Nanobody design against 30S ribosomal protein S30

The target is 30S ribosomal protein S30 from unclassified Gammaproteobacteria.

Target sequence: MLIAIQSRGFSLTPALRAYVQNRLGFTLTRGADRVRRIDVRLSDVNGPRGGDDKRCLIVVKLQGLANVVIEDTQSDLYTAIDRAAARAGRTLKRRLTLLTTVRRSNSVPHVDQGAAGL

Starting nanobody, numbered sequentially along the chain: EVQLQASGGGLVQAGGSLRLSCAASRSLSSLLFVGWYRQAPGKQRELVASISFHGITDYPDSVKGRFAISRDNAENTVYLQMNSLKPEDTAVYYCNTFDFSGQNFWGQGTQVTVSS

Co-folded model of the target and the binder:
Amino acid sequence: MLIAIQSRGFSLTPALRAYVQNRLGFTLTRGADRVRRIDVRLSDVNGPRGGDDKRCLIVVKLQGLANVVIEDTQSDLYTAIDRAAARAGRTLKRRLTLLTTVRRSNSVPHVDQGAAGL
Amino acid sequence: EVQLQASGGGLVQAGGSLRLSCAASRSLSSLLFVGWYRQAPGKQRELVASISFHGITDYPDSVKGRFAISRDNAENTVYLQMNSLKPEDTAVYYCNTFDFSGQNFWGQGTQVTVSS
């Protein structure tokens, strides 16, 4: 699984790289056969003005499915990474669960034209 | 600069449990995350559990639901509870950390052997 990390407005430190790789390496392994790559962009939106100005954008590029795109902005970059990663993992799990449910529900009225499907 | 001491390994039958400990020489609040890795003979080292400075835990599917990572800040110790052990869990287990400067530190390994 390929994780590409970019930063804008500051240097990508070894600690930030290690943290992103650690958090995403686990979070997205469930769909590894469907995940083509993960793009992560870290930015400082407001600079020295403070507030919620640290942004984490995660794009999970999937084979045969729409991308998962998550953006989270916090006052702390590590918190933005944590929240974005958790949301990406939940969204991916939900999409993969729906695919599994559709495949397993062939005996349920899955073409569910009122169980009239043929 | 950070010393990690892993302990708690041993021999256990399949289906059994072990608890590993990783004692850190520095406050856990100064560490970015602590991870547990394992390496079986002839295999690559693989990450099996992680706990971040925020307390967020992560696991690969191969151990999810069987392994639980936790920490005790008062004792500067991270634990790995391993339940429902299988022969394929046999490996040397290592703890690892990064500090907030991004420096990487490894502990000595502890052997876990699961007999069938």

All structures and effects described here come from a structural model and are predictions, unverified by experiment.

The first round makes His54Arg in the binder's CDR2, where the histidine packs against the target's Tyr78 and Thr79 and hydrogen-bonds to Asp82. The edit is predicted to render the binder more potent, and the variant becomes the reference. Arginine keeps the packing, adds a hydrogen bond to Thr79 and forms a salt bridge with Asp82, while the binder's Ser52 gains a hydrogen bond to the target's Tyr19. A long, positively charged side chain probably complements the aspartate better than histidine does.

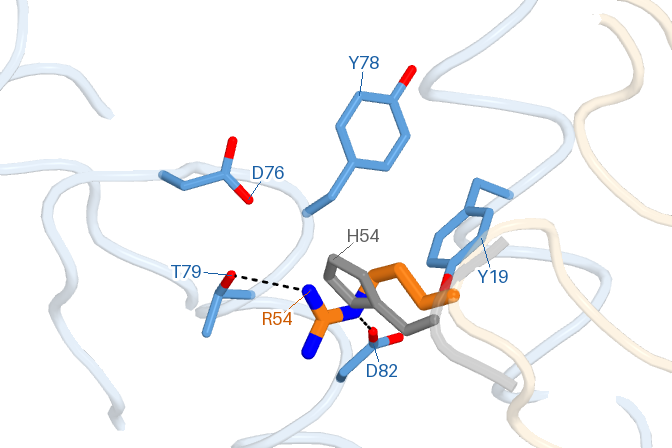
His54Arg beside target Tyr78, Thr79 and Asp82, with the old side chain in gray, the new one in orange and the target's residues in blue. In every panel, a dashed line is a polar contact in that particular model; only those that persist from model to model count as bonds in the text.

Next comes Ser52Arg, replacing the CDR2 serine that leans on and hydrogen-bonds to the target's Tyr19. Honestly, this mutant looks like a big step backward in predicted binding. The model cannot place it with confidence, so there are no contacts to read, but the new charge may be repelled by the target's nearby Arg23.

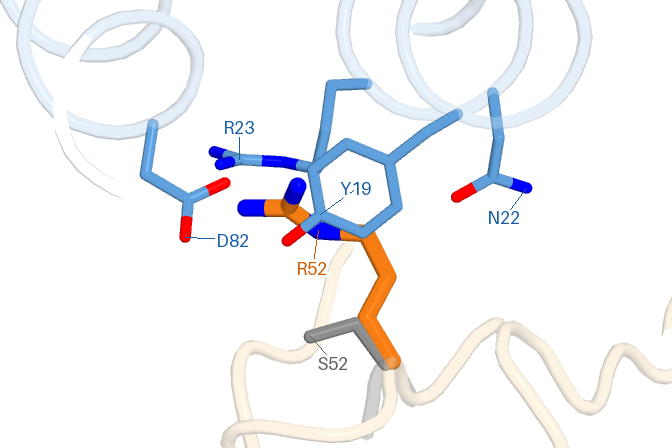
Ser52Arg laid onto the reference pose near target Tyr19, Asn22 and Arg23.

Arg54Phe exchanges the binder's partner for target Tyr78, Thr79 and Asp82 for an aromatic ring. Against the reference, its predicted binding is far weaker, and no reliable pose emerges. Phenylalanine could pack on a tyrosine, but it offers neither a hydrogen bond nor a countercharge, which is probably the cost.

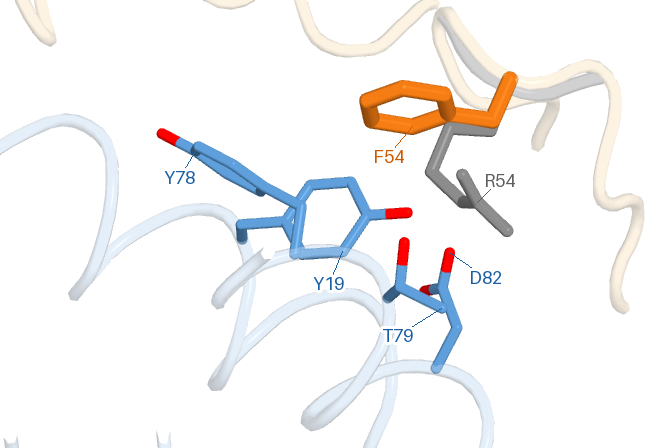
Arg54Phe laid onto the reference pose near target Tyr78, Thr79 and Asp82.

Arg54Asp reverses the charge that pairs with the target's Asp82. The computed effect on binding is strongly unfavorable, again with no dependable placement. Two carboxylates would face each other, and the series so far suggests that this position needs a donor, preferably a cation.

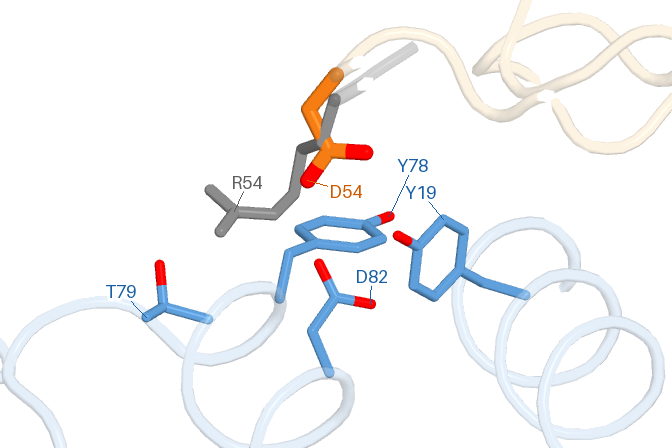
Arg54Asp laid onto the reference pose near target Thr79 and Asp82.

In CDR1, Leu32Pro changes a leucine that rests on the target's Ala15, Tyr19 and Tyr78. The variant's predicted affinity sinks far below the reference. Proline retains only Tyr19, and the binder shifts, making a few new contacts while its Phe33 and Ser50 both let go of the target's Asn22. The short, rigid ring probably underfills the site and may distort the loop.

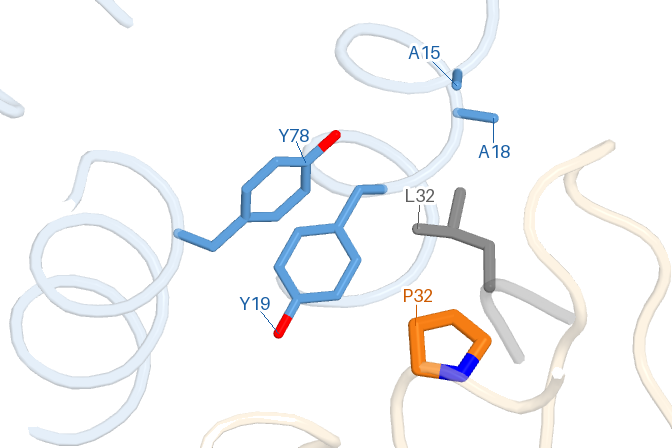
Leu32Pro with target Ala15, Tyr19 and Tyr78.

Next door, Phe33Lys replaces a binder ring lying against the target's Ala18, Tyr19 and Asn22. This is expected to render the binder much less potent, and its position becomes uncertain. Lysine would likely give up broad, flat packing and bring a charge to a patch with no acid to receive it.

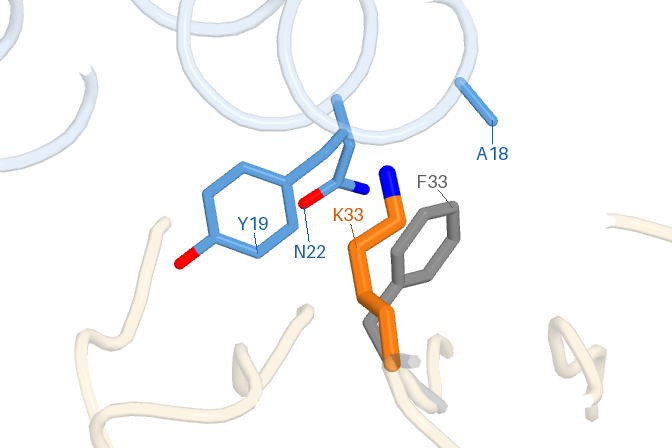
Phe33Lys laid onto the reference pose near target Ala18, Tyr19 and Asn22.

The following round combines Ser50Val/Ile56Val/Ser101Gly. In CDR2, Ser50 hydrogen-bonds to the target's Asn22 and packs on Phe26, and Ile56 touches Asp82; in CDR3, Ser101 only grazes the target's Pro14. The triple mutant looks much worse in the model. Val50 keeps Phe26 but loses the hydrogen bond, Val56 merely brushes Arg23 and Asp82, and Gly101 makes no lasting contact. The missing bond and thinner packing are both plausible causes, but the edits cannot be separated.

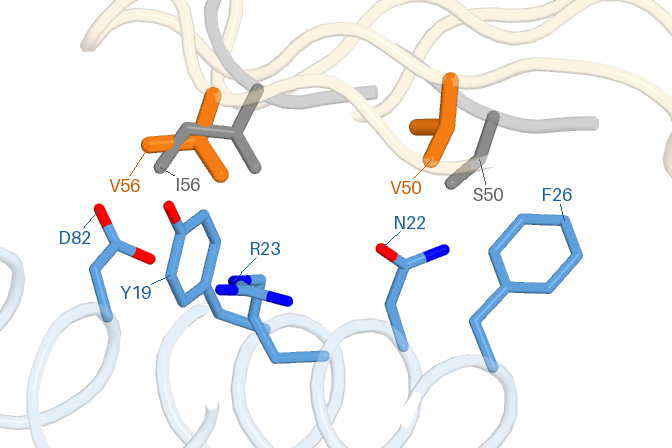
Ser50Val/Ile56Val with target Asn22, Arg23, Phe26 and Asp82.

Ser52Tyr puts a ring in place of the small binder residue that contacts only the target's Tyr19. Compared with the reference, binding is predicted to be stronger, so Tyr52 is carried forward alongside Arg54. The tyrosine spreads across the target's Tyr19, Asn22 and Arg23 and hydrogen-bonds to Asn22, although Arg54 loses its bond to Thr79. There is evidently room here, and a neutral ring with a polar tip probably fills it without the charge penalty of arginine.

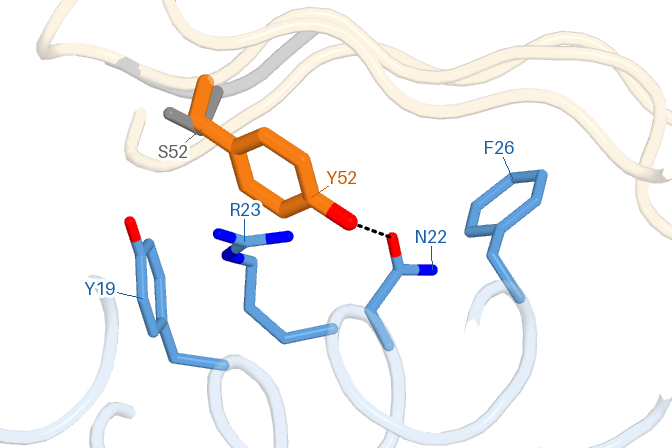
Ser52Tyr with target Tyr19, Asn22, Arg23 and Phe26.

Ser101Tyr makes the same substitution in CDR3, where the serine just brushes the target's Pro14 and Ala15. The predicted effect on binding is essentially nil, and the reference stays. Arg54 regains its bond to the target's Thr79, but the new tyrosine touches no more than the serine did, presumably because it sits too far out on the rim.

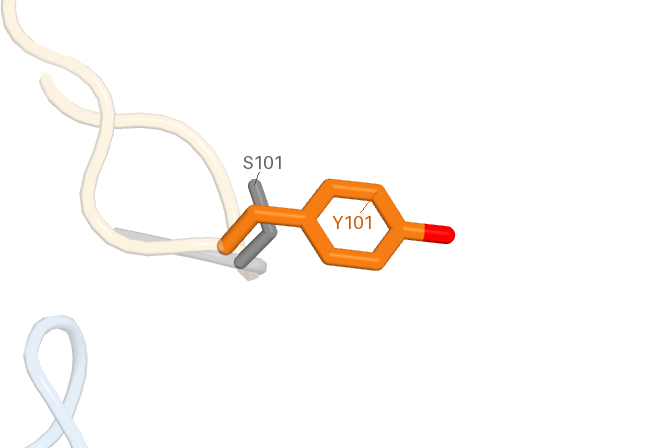
Ser101Tyr, with no target residue close enough to be drawn.

Leu32Lys brings a charge to the binder position that packs on target Ala15, Tyr19 and Tyr78. The variant's modelled affinity falls well below the reference, with no trustworthy pose. This largely nonpolar site probably cannot repay the cost of stripping water from an amine.

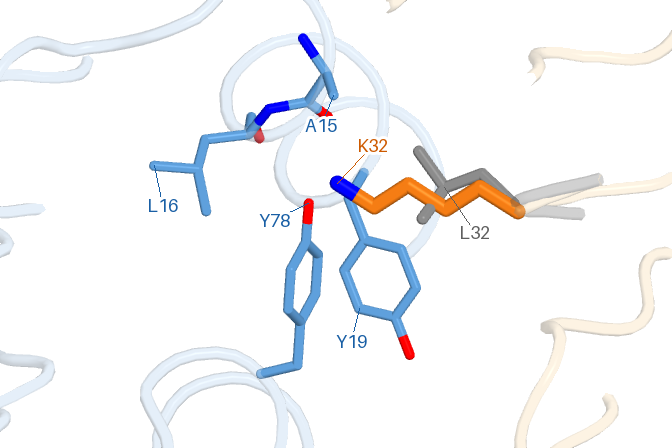
Leu32Lys laid onto the reference pose near target Ala15, Leu16, Tyr19 and Tyr78.

Tyr52Asn swaps the binder ring spanning target Tyr19, Asn22 and Arg23 for a short amide. The edit is predicted to leave the binder far less potent. Asparagine packs on and hydrogen-bonds to Tyr19 alone, much as serine did, and the return of the Arg54 bond to Thr79 does not compensate. Tyrosine's advantage therefore seems to lie in its reach along the target helix.

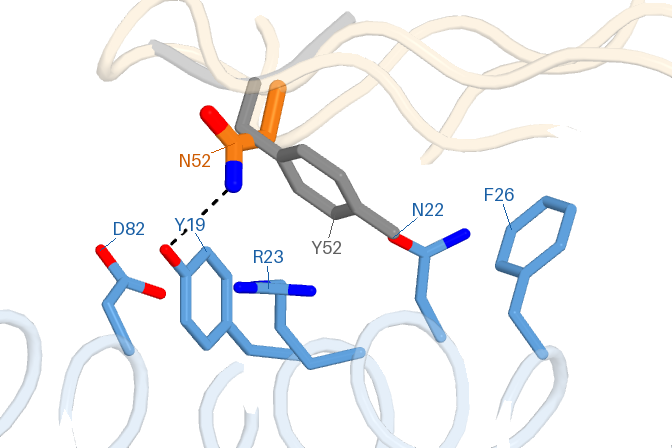
Tyr52Asn with target Tyr19, Asn22 and Arg23.

Phe33Trp/Tyr52Asp/Phe53Leu changes three binder aromatics that all touch the target's Tyr19. Phe33 also meets Ala18 and Asn22, Tyr52 meets Asn22 and Arg23, and Phe53 meets Tyr78. Honestly, the combination looks like a major predicted setback, and the model settles on no convincing arrangement. Disrupted packing around Tyr19 is a reasonable guess, though no single edit can be blamed.

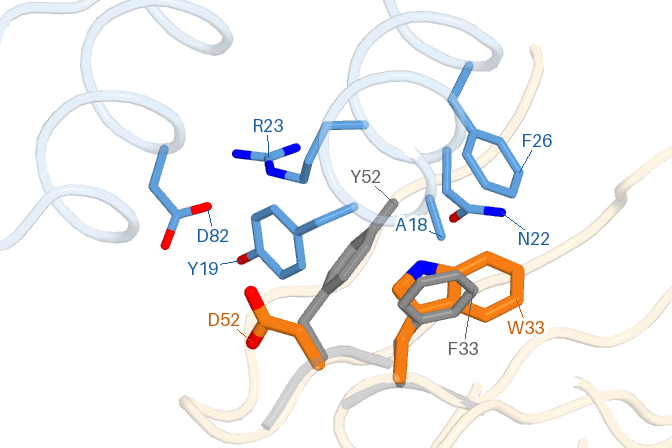
Phe33Trp/Tyr52Asp laid onto the reference pose near target Ala18, Tyr19, Asn22 and Arg23.

Phe53Pro/Asp99Glu/Phe100Leu alters the CDR2 ring that packs on target Tyr19 and Tyr78, plus two CDR3 residues that skim the target's Ala15. Relative to the reference, computed binding is much weaker, and the pose is unreliable. I suspect the proline, which removes the most contact and constrains the loop, but it is not tested alone.

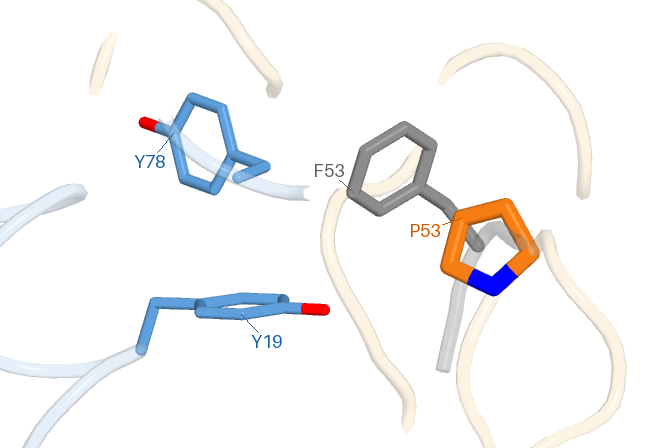
Phe53Pro with target Tyr19 and Tyr78.

Leu32Pro now returns with Tyr52 in place, the leucine still resting on target Ala15, Tyr19 and Tyr78. Its predicted effect is again heavily unfavorable, this time without any credible pose. The extra packing from CDR2 apparently cannot make up for a proline in CDR1.

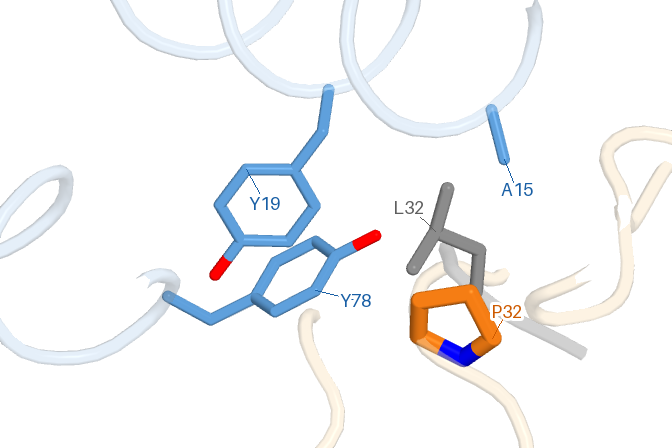
Leu32Pro in the Tyr52 background, with target Ala15, Tyr19 and Tyr78.

Leu32Trp enlarges that same binder side chain against target Ala15, Tyr19 and Tyr78. The variant's expected affinity drops far beneath the reference, and it cannot be placed confidently. Hydrophobicity alone seems insufficient, and the indole is probably too bulky for the space.

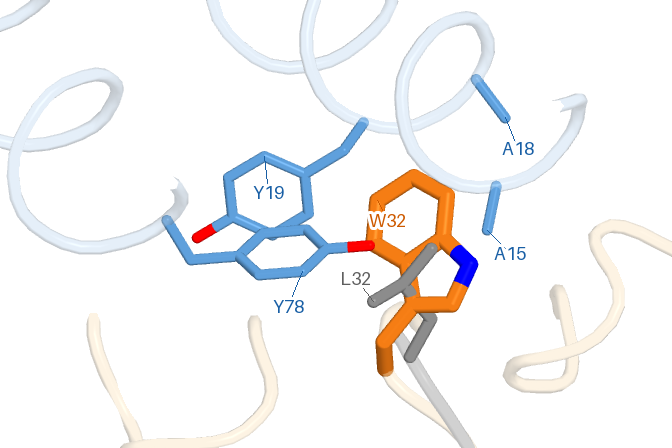
Leu32Trp laid onto the reference pose near target Ala15, Ala18, Tyr19 and Tyr78.

Leu32Val/Phe98Val/Asn104Gln shortens that leucine, with its three target contacts, and changes two CDR3 residues: Phe98, which packs on the target's Ala18, and Asn104, which has no consistent partner. Together the edits are predicted to render the binder more potent, and the variant becomes the reference. Val32 keeps Ala15 and Tyr19 but releases Tyr78, Val98 still meets Ala18, and Gln104 stays clear. The binder's Phe33 comes off Tyr19, while Arg54 trades packing on Thr79 for Tyr19 and Tyr78 and adds a salt bridge to the target's Asp76. Smaller aliphatic side chains may let the binder seat differently, but the gain belongs to the three edits as a set.

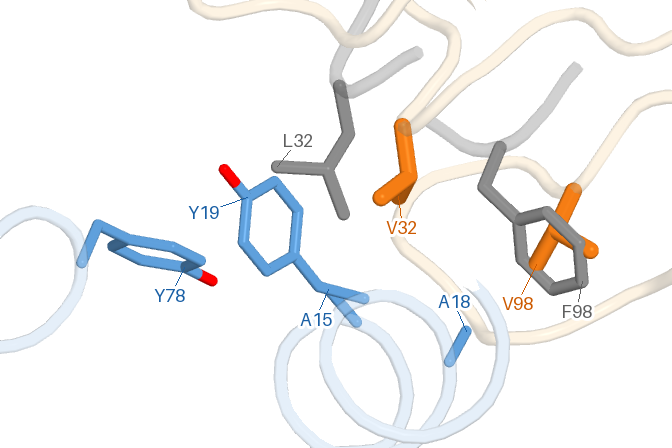
Leu32Val/Phe98Val with target Ala15, Ala18, Tyr19 and Tyr78.

This design is the best overall, carrying Leu32Val/Ser52Tyr/His54Arg/Phe98Val/Asn104Gln. It has a confidently modelled interface and is predicted to bind far better than the starting nanobody.

Final sequence: EVQLQASGGGLVQAGGSLRLSCAASRSLSSLVFVGWYRQAPGKQRELVASIYFRGITDYPDSVKGRFAISRDNAENTVYLQMNSLKPEDTAVYYCNTVDFSGQQFWGQGTQVTVSS

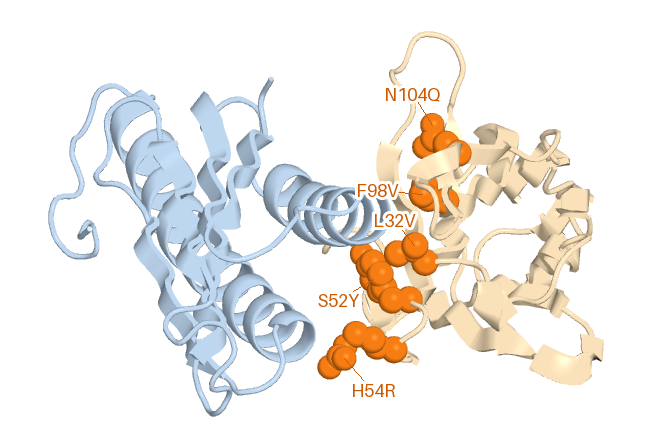
The whole final complex, with the target in pale blue, the binder in pale orange and side chains that differ from the start as orange spheres.

On this mostly helical face of the target, the predictions favor aromatic packing around Tyr19 with complementary charges alongside. The clearest preferences are in the binder's CDR2: arginine at 54, pairing with target Asp76 and Asp82, and tyrosine at 52, covering Tyr19, Asn22 and Arg23. In CDR1 they favor a modest aliphatic residue at 32 and phenylalanine over lysine at 33. Ser50, Phe53 and Ile56 seem worth keeping, although they change only in combinations. The binder's Leu47 and Pro60 pack on target Phe26, and its Asp58 and Asp61 pair with Arg23 and with Arg30 and Lys93 respectively, all untested by edits.

The predictions argue against proline, lysine or tryptophan at binder position 32, arginine or a short polar residue at 52, and phenylalanine or an acid at 54. Added bulk at 101, out on the rim, appears to buy nothing.